Minibinder variants against haloacid dehalogenase

The target is haloacid dehalogenase: MQYLALACDYDGTLARDGVVSPQTIDALERLRASGRKLILVTGRLLEDLQETFPRLDLFTSVVAENGALVYRPADATEQLLGEAPPRQFIQALQKRGVTPLSTGRVIVASLHPHETTIVDVINKLGLERQVIFNKEAVMVLPTGVNKGTGLAVALHQLKLSAHNVVGIGDAENDHSFLSLCAYAVAVANALPSLKEQADYTTKADHGDGVTELIEQLLANDS

The starting binder: MTEEELQELLRQIRALSRIQRRITRRIASPKTGGGDKRELRKELAVVQAMINAKAQVYFKEVLR

Backbone model:
Amino acid sequence: MQYLALACDYDGTLARDGVVSPQTIDALERLRASGRKLILVTGRLLEDLQETFPRLDLFTSVVAENGALVYRPADATEQLLGEAPPRQFIQALQKRGVTPLSTGRVIVASLHPHETTIVDVINKLGLERQVIFNKEAVMVLPTGVNKGTGLAVALHQLKLSAHNVVGIGDAENDHSFLSLCAYAVAVANALPSLKEQADYTTKADHGDGVTELIEQLLANDS
Amino acid sequence: MTEEELQELLRQIRALSRIQRRITRRIASPKTGGGDKRELRKELAVVQAMINAKAQVYFKEVLR
């Protein structure tokens, strides 16, 4: 057995429109029963993920908030991979009219065009944070944190080598964690750039693609 | 969610943010009495809750 863990993205990979099919859940259960571990790697806030997906119990570890949080479903422990947003930071943004503001355990999110104000406040308070974008969303993360760095912490805690990990994803922010994995897989619906990075692209979309990969592991990696 | 639905959601958030800013200015005005400030703070809380709910929907779509 070469591959001891599957690191899997949620939205656009495991899930379609936030939903994981019963067939995909069955495949995850079979992979667990083989003695392999499941690691979820997502940009979502933990509470949002918990509301959306009722089977986090299948996962040994969850990397949430785009790499800034590691959660263990078995004992509900949370590890912040950065400081919680300082109260001074939130207050300064509010005073400067930055709205909306959403906060997770570590990340802060707002909307364009507030990014210049956010960067100014980061610099003024001397915070070690970066700003990244997705569409109109402006996200504030600890400097150097991404899905790859979060996965590395999760693997270390599980005493797993990256050489024994298969990764599967679909989106731009999955490049970092897939580059860590010994075998990188893109689902059929993945971005072209991610498919180019991947060692294999599944024939099926979303969770059907994840199921396809699981069947290959069970058949060929005894 | 479609791109059109996301743009409509953003438009709604921005409209509510303008309302929030207007209420905030009225609360700050010395011409506004204490009882009126109390009512405006209740309205502000409702507007803020609406902004937060809609923003949460938008962020769920883009924080992936």

All structures and outcomes here are computed predictions, not measurements, and real binding may differ.

1. What happens if the binder's Ser17 goes to Arg, Phe59 to Met and Lys60 to Arg? Predicted binding is weaker, so the starting design remains the baseline, the best design so far, on which each variant is built and judged. Arg17 gains hydrogen bonds to the target backbone at Thr99 and His112, but Arg60 loses the salt bridge to target Glu51. Met59 keeps target Ala109, Ser110 and Leu111 while missing Pro100, Ser102 and Ala137, which the broader ring covers.

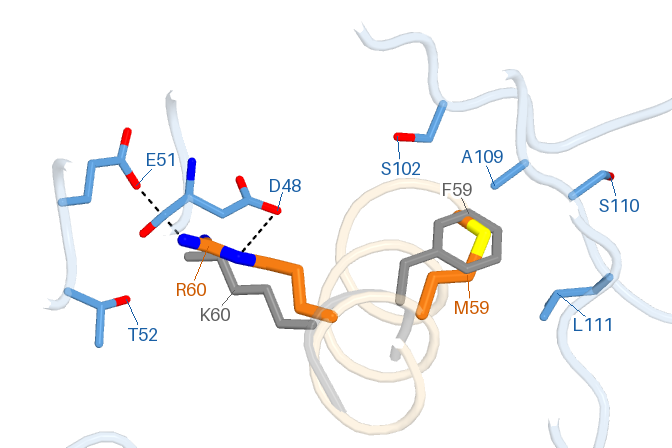
Phe59 to Met and Lys60 to Arg near target Asp48, Glu51 and Leu111, with old side chains gray, new ones orange and target residues blue. Dashes in these pictures mark polar contacts in a single prediction; only those that persist from model to model count as bonds in the text.

2. How does the binder fare with Glu3 to Asp and Arg64 to Gln? Predicted binding is essentially unchanged, and the baseline stays. The shorter Asp3 still forms a salt bridge with target Lys135. Gln64 loses the salt bridge to target Asp11 but keeps the packing there and the backbone hydrogen bond to target Gly43, suggesting that this positive charge is dispensable.

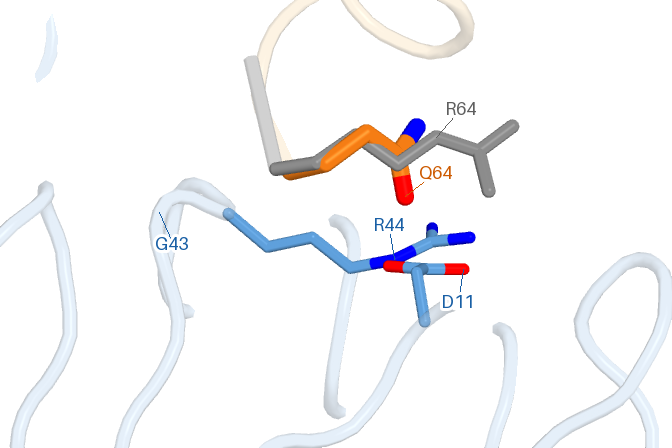
Arg64 to Gln beside target Asp11, Gly43 and Arg44.

3. What of Glu3 to Asn, Leu10 to Lys and Ile13 to Met, all in the binder's first helix? This variant is predicted to bind far worse, and it cannot be placed reliably on the target. In the baseline, Glu3 pairs with target Lys135, while Leu10 and Ile13 rest against target Leu111. Removing the acid and bringing a charge to that nonpolar patch may both be costly.

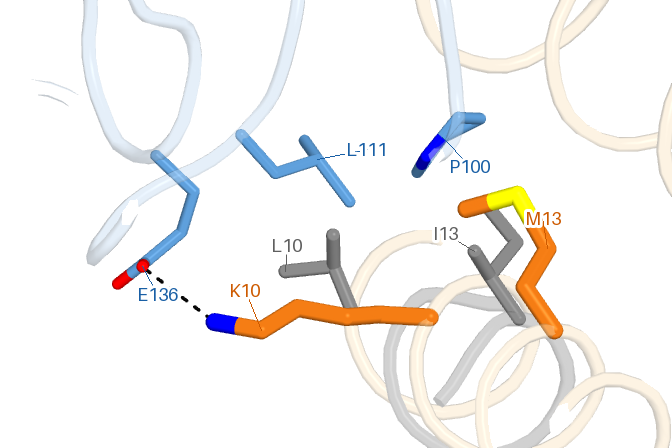
Leu10 to Lys and Ile13 to Met near target Pro100, Leu111 and Glu136.

4. What follows from Leu10 to Ile, Tyr58 to Ser and Arg64 to Lys? Predicted binding is greatly reduced, and the binder's position becomes uncertain. Tyr58, in the second helix, lies against target Leu111, Glu136 and Ala137 and hydrogen bonds to the Glu136 backbone. Serine is probably too short for that role, though the two milder mutations may also contribute.

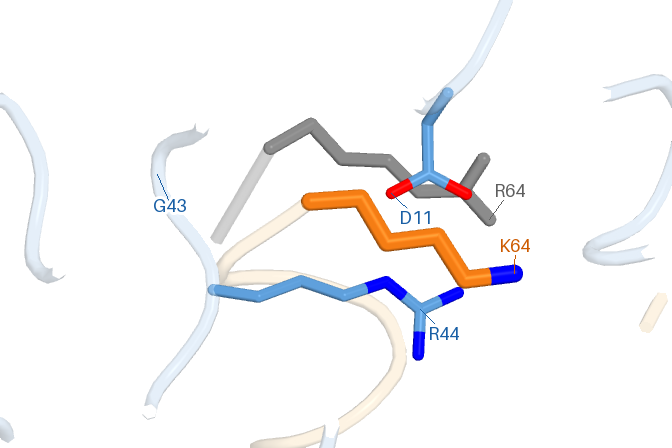
Arg64 to Lys near target Asp11, Gly43 and Arg44.

5. Does Val62 to Leu, at the end of the second helix, make a difference? It is expected to hurt. The backbone hydrogen bond to target Asn134 survives, but where valine nestles against target Asn134, Lys135 and Ala137, leucine keeps only Ala137. Binder Ile13 and Tyr58 also lose contacts, as if the longer side chain nudges both helices.

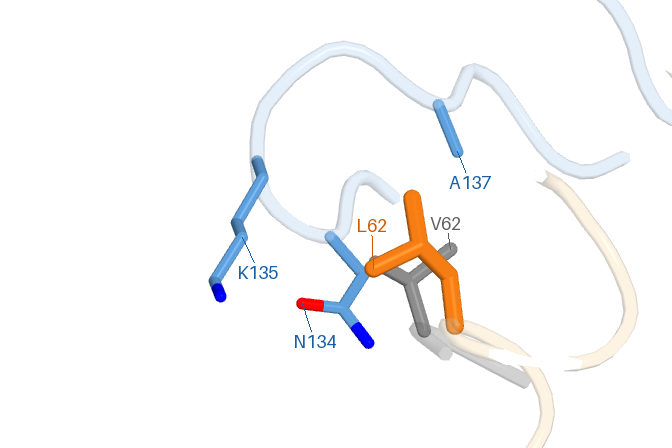
Val62 to Leu beside target Asn134, Lys135 and Ala137.

6. And Val62 to Glu? Predicted binding is weaker. Glutamate keeps the backbone hydrogen bond, but loses valine's packing and forms no salt bridge with nearby target Lys135. Binder Tyr58 also lets go of target Glu136, so the disturbance seems to spread.

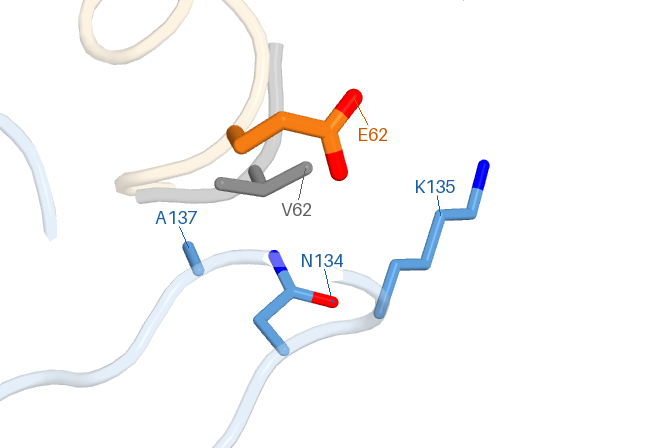
Val62 to Glu beside target Asn134, Lys135 and Ala137.

7. What does Phe59 to Leu do? The variant is predicted to bind far worse, with no dependable placement. The baseline's ring spans target Pro100, Ser102, Ala109, Ser110, Leu111 and Ala137. Leucine is also hydrophobic, so this single mutation suggests that the ring's size and flat shape matter.

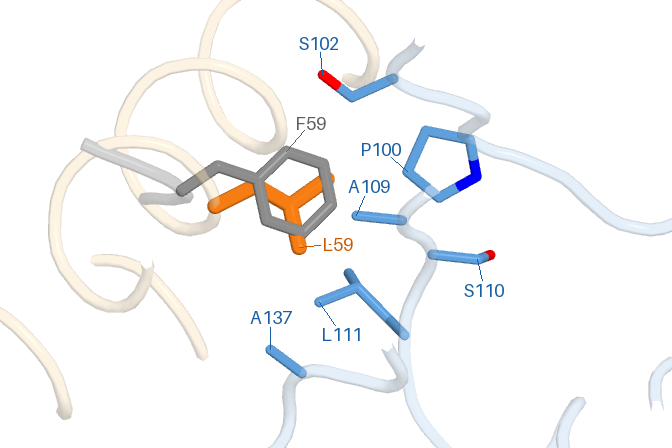
Phe59 to Leu among target Pro100, Ser102, Ala109, Ser110, Leu111 and Ala137.

8. How about Val62 to Asn? Predicted binding is much weaker, and the new contacts are too uncertain to read. A polar amide presumably replaces valine's packing on target Asn134, Lys135 and Ala137 poorly, but the contacts do not explain why it fares worse than glutamate.

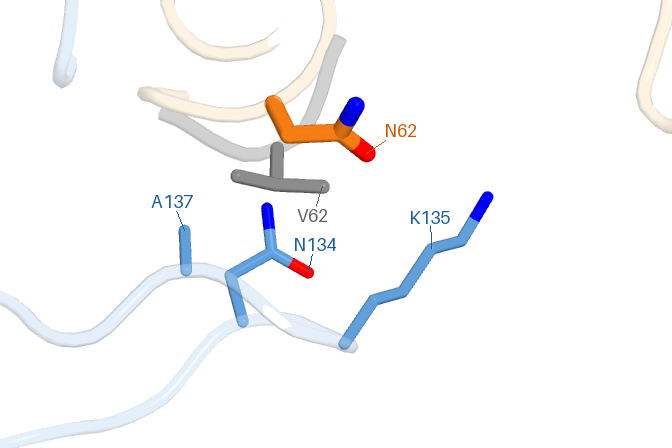
Val62 to Asn beside target Asn134, Lys135 and Ala137.

9. What comes of combining Leu6 to Glu, Val62 to Phe and Arg64 to Asn? Together they are expected to hurt. Glu6 gains a salt bridge to target Lys135, but binder Glu3 loses its own. Phe62 leans on Lys135 without valine's packing on target Asn134 and Ala137. Asn64 gives up the salt bridge to target Asp11, while its backbone gains a hydrogen bond to target Asn173.

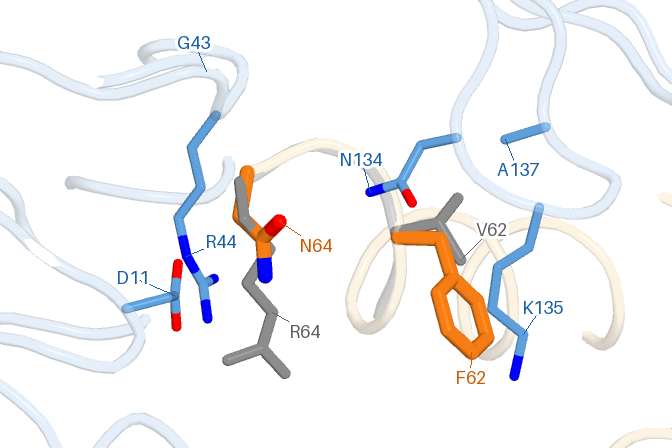
Val62 to Phe and Arg64 to Asn near target Asp11, Gly43, Asn134 and Lys135.

10. Where do Tyr58 to Asp and Arg64 to Gly lead? Predicted binding is sharply reduced, and no trustworthy arrangement emerges. Aspartate would put a negative charge near target Glu136 in place of a packed ring, and glycine has no side chain to offer target Asp11. Either mutation could be responsible.

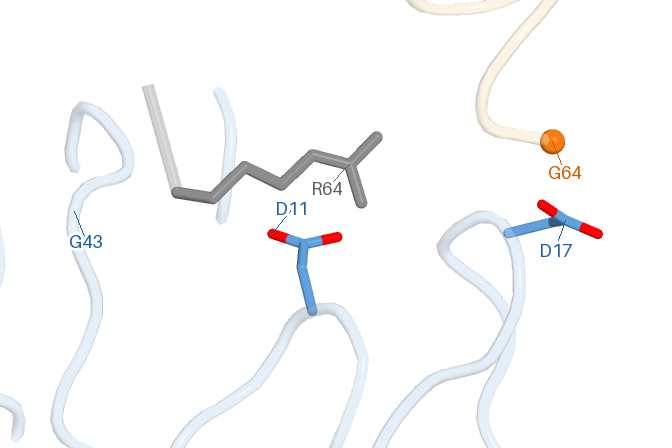
Arg64 to Gly near target Asp11, Asp17 and Gly43, with the variant laid onto the baseline's pose.

11. What is the effect of Gln48 to Val, in the second helix? Predicted binding is stronger, and this variant becomes the baseline. Glutamine only grazes target Thr99, whereas valine sits against it, perhaps because its compact nonpolar surface suits threonine's methyl group. Binder Gln20 and Ile51 also close in on Thr99, with Gln20 adding a hydrogen bond, although Tyr58 and Val62 slip off target Ala137.

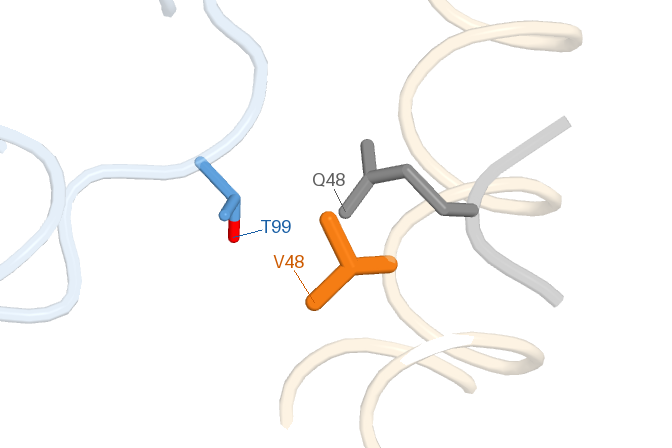
Gln48 to Val beside target Thr99.

12. How does the binder's last residue respond to Arg64 to Pro? The mutation is expected to hurt badly. Proline keeps the backbone hydrogen bond with target Gly43 and touches target Asn173, but loses the packing on target Asp11 and the backbone hydrogen bond to target Lys147. Its rigid ring may keep the tail from settling into this polar site.

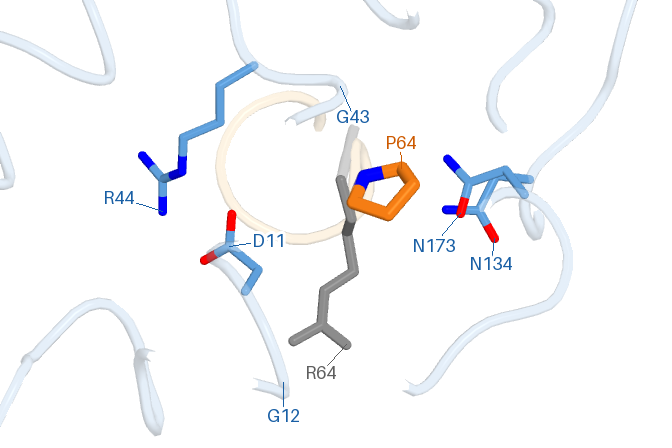
Arg64 to Pro near target Asp11, Gly43, Arg44 and Asn173.

13. What if Ile51 goes to Val, Tyr58 to Thr and Arg64 to Tyr? The variant is predicted to bind much worse, and its placement is unreliable. Valine shortens a side chain that meets target Thr99 and Pro100, threonine removes the ring lying on target Leu111 and Glu136, and tyrosine brings a rigid ring toward target Asp11. Losing Tyr58 is again a plausible but unproven cause.

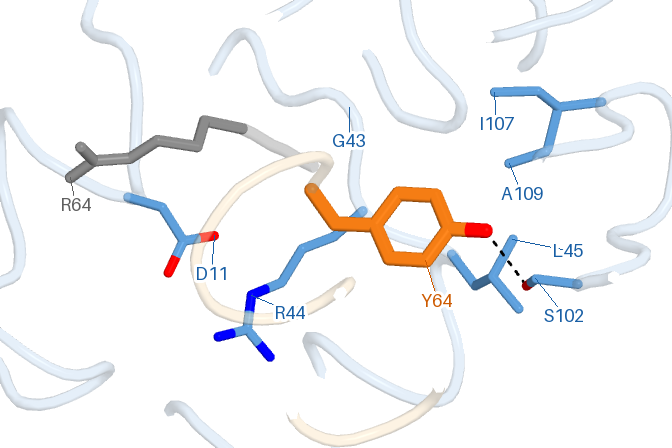
Arg64 to Tyr near target Asp11, Gly43, Arg44 and Leu45.

14. What do Gln20 to Ser, Asn52 to Asp and Phe59 to Met do together? Predicted binding is far weaker, leaving no clear picture of the complex. In the baseline, Gln20 hydrogen bonds to target Thr99, Asn52 bonds to the backbone of target Leu101, and Phe59 covers target Pro100 and Ser102. All three hold the same target loop, so the losses may compound.

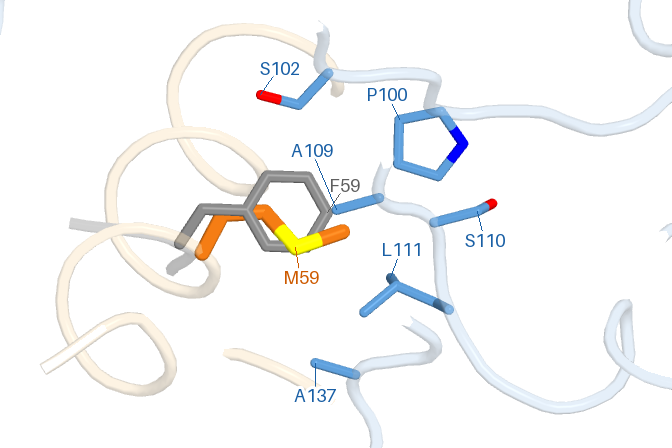
Phe59 to Met among target Pro100, Ser102, Ala109 and Leu111.

15. How does Leu10 to Val fare alongside Asn52 to Asp? Predicted binding is improved, and both mutations enter the baseline. Val10 touches target Glu136 as leucine does, while Asp52 loses its hold on target Pro100 and Leu101. Elsewhere, binder Leu6, Ile13 and Tyr58 gain packing on target Lys135, Pro100 and Ala137 respectively, as packing around target Thr99 loosens. The binder may settle differently, but the mutated residues' own contacts do not explain the gain.

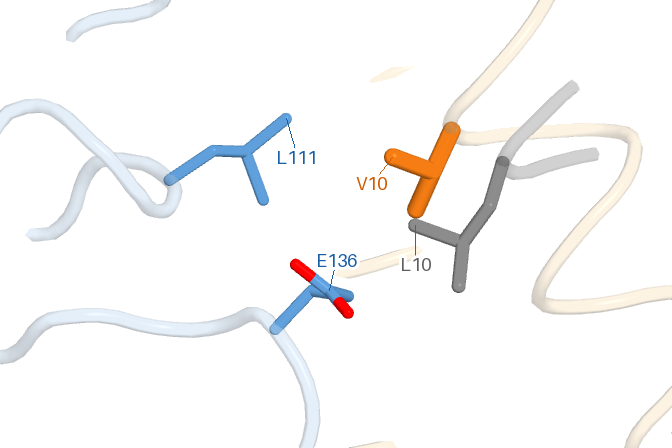
Leu10 to Val near target Leu111 and Glu136.

16. What about Val10 to Leu with Leu63 to Phe? This pair is expected to hurt, and neither is kept. Leu10 adds contact with target Leu111, but binder Ile13 leaves target Pro100. In the tail, Phe63 keeps target Met139 and trades Leu45 for Ala109, while binder Arg64 loses a backbone hydrogen bond to target Asn173. Extra bulk at either position may displace its neighbors.

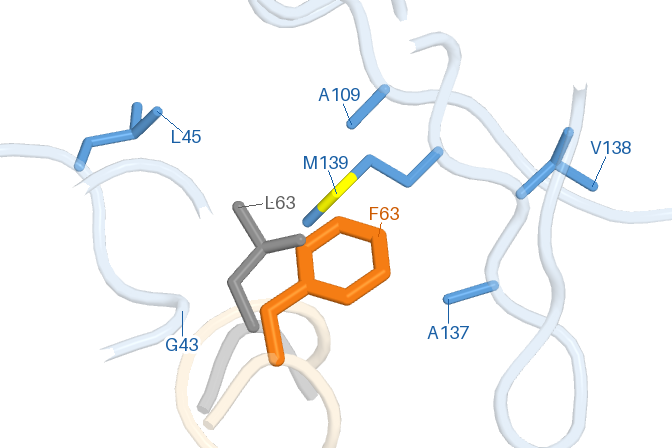
Leu63 to Phe near target Leu45, Ala109 and Met139.

17. What results from Asp52 to Asn, Ala55 to Gly and Leu63 to Ile? The variant is predicted to bind better and becomes the baseline. Asn52, whose amide can donate a hydrogen bond where aspartate cannot, regains the backbone of target Leu101. Binder Gln20 and Val48 return to target Thr99, and Gln20 also bonds to the backbone of target Gly97. Gly55 only brushes target Pro100, and Ile63 keeps target Met139 but loses Leu45. The renewed hold on the loop may outweigh these losses, though no single mutation can be credited.

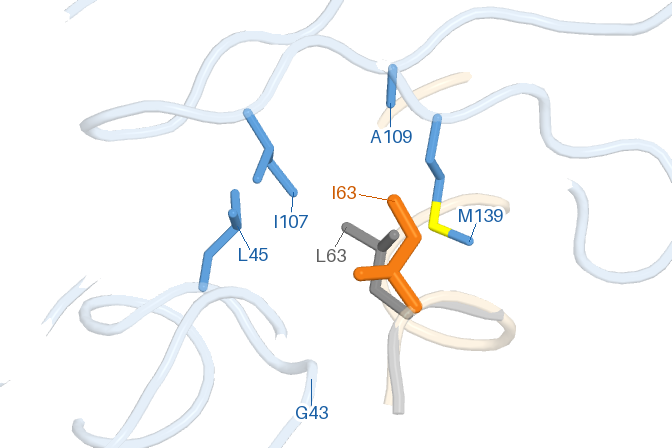
Leu63 to Ile near target Leu45, Ile107 and Met139.

This last variant is the best overall and is predicted to bind far better than the start. It carries Leu10 to Val, Gln48 to Val, Ala55 to Gly and Leu63 to Ile: MTEEELQELVRQIRALSRIQRRITRRIASPKTGGGDKRELRKELAVVVAMINAKGQVYFKEVIR

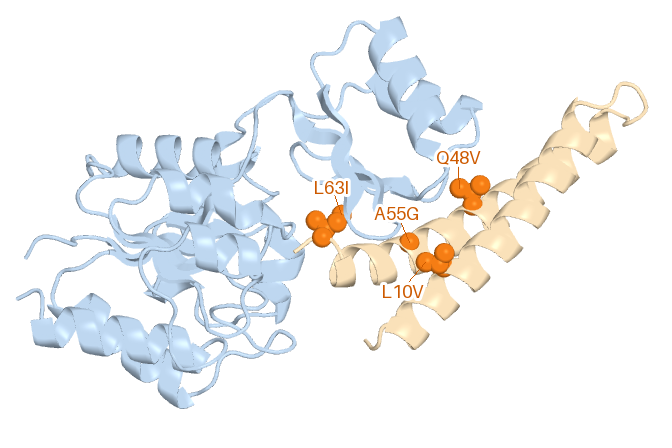
The final complex, with the target pale blue, the binder pale orange and side chains that differ from the start as orange spheres.

The predictions favor a binder centered on two aromatic rings: Phe59 across target Pro100, Ser102, Ala109, Ser110 and Ala137, and probably Tyr58 against target Leu111 and Glu136, although Tyr58 is never mutated alone. Beside them, position 62 prefers compact valine against target Asn134 and Lys135. The target loop around Thr99 suits nonpolar Val48 and Ile51, with the amides of Gln20 and Asn52 supplying hydrogen bonds.

Around this core, the favored binder sets Val10 on target Glu136, Ile13 on target Leu111 and Ile63 on target Met139, while Glu3, Arg14 and Lys60 pair with target Lys135, Glu136 and Glu51. At position 64, backbone fit seems to matter more than charge. The predictions argue against replacing either central ring with a smaller side chain, against larger or polar residues at 62, and against proline at 64.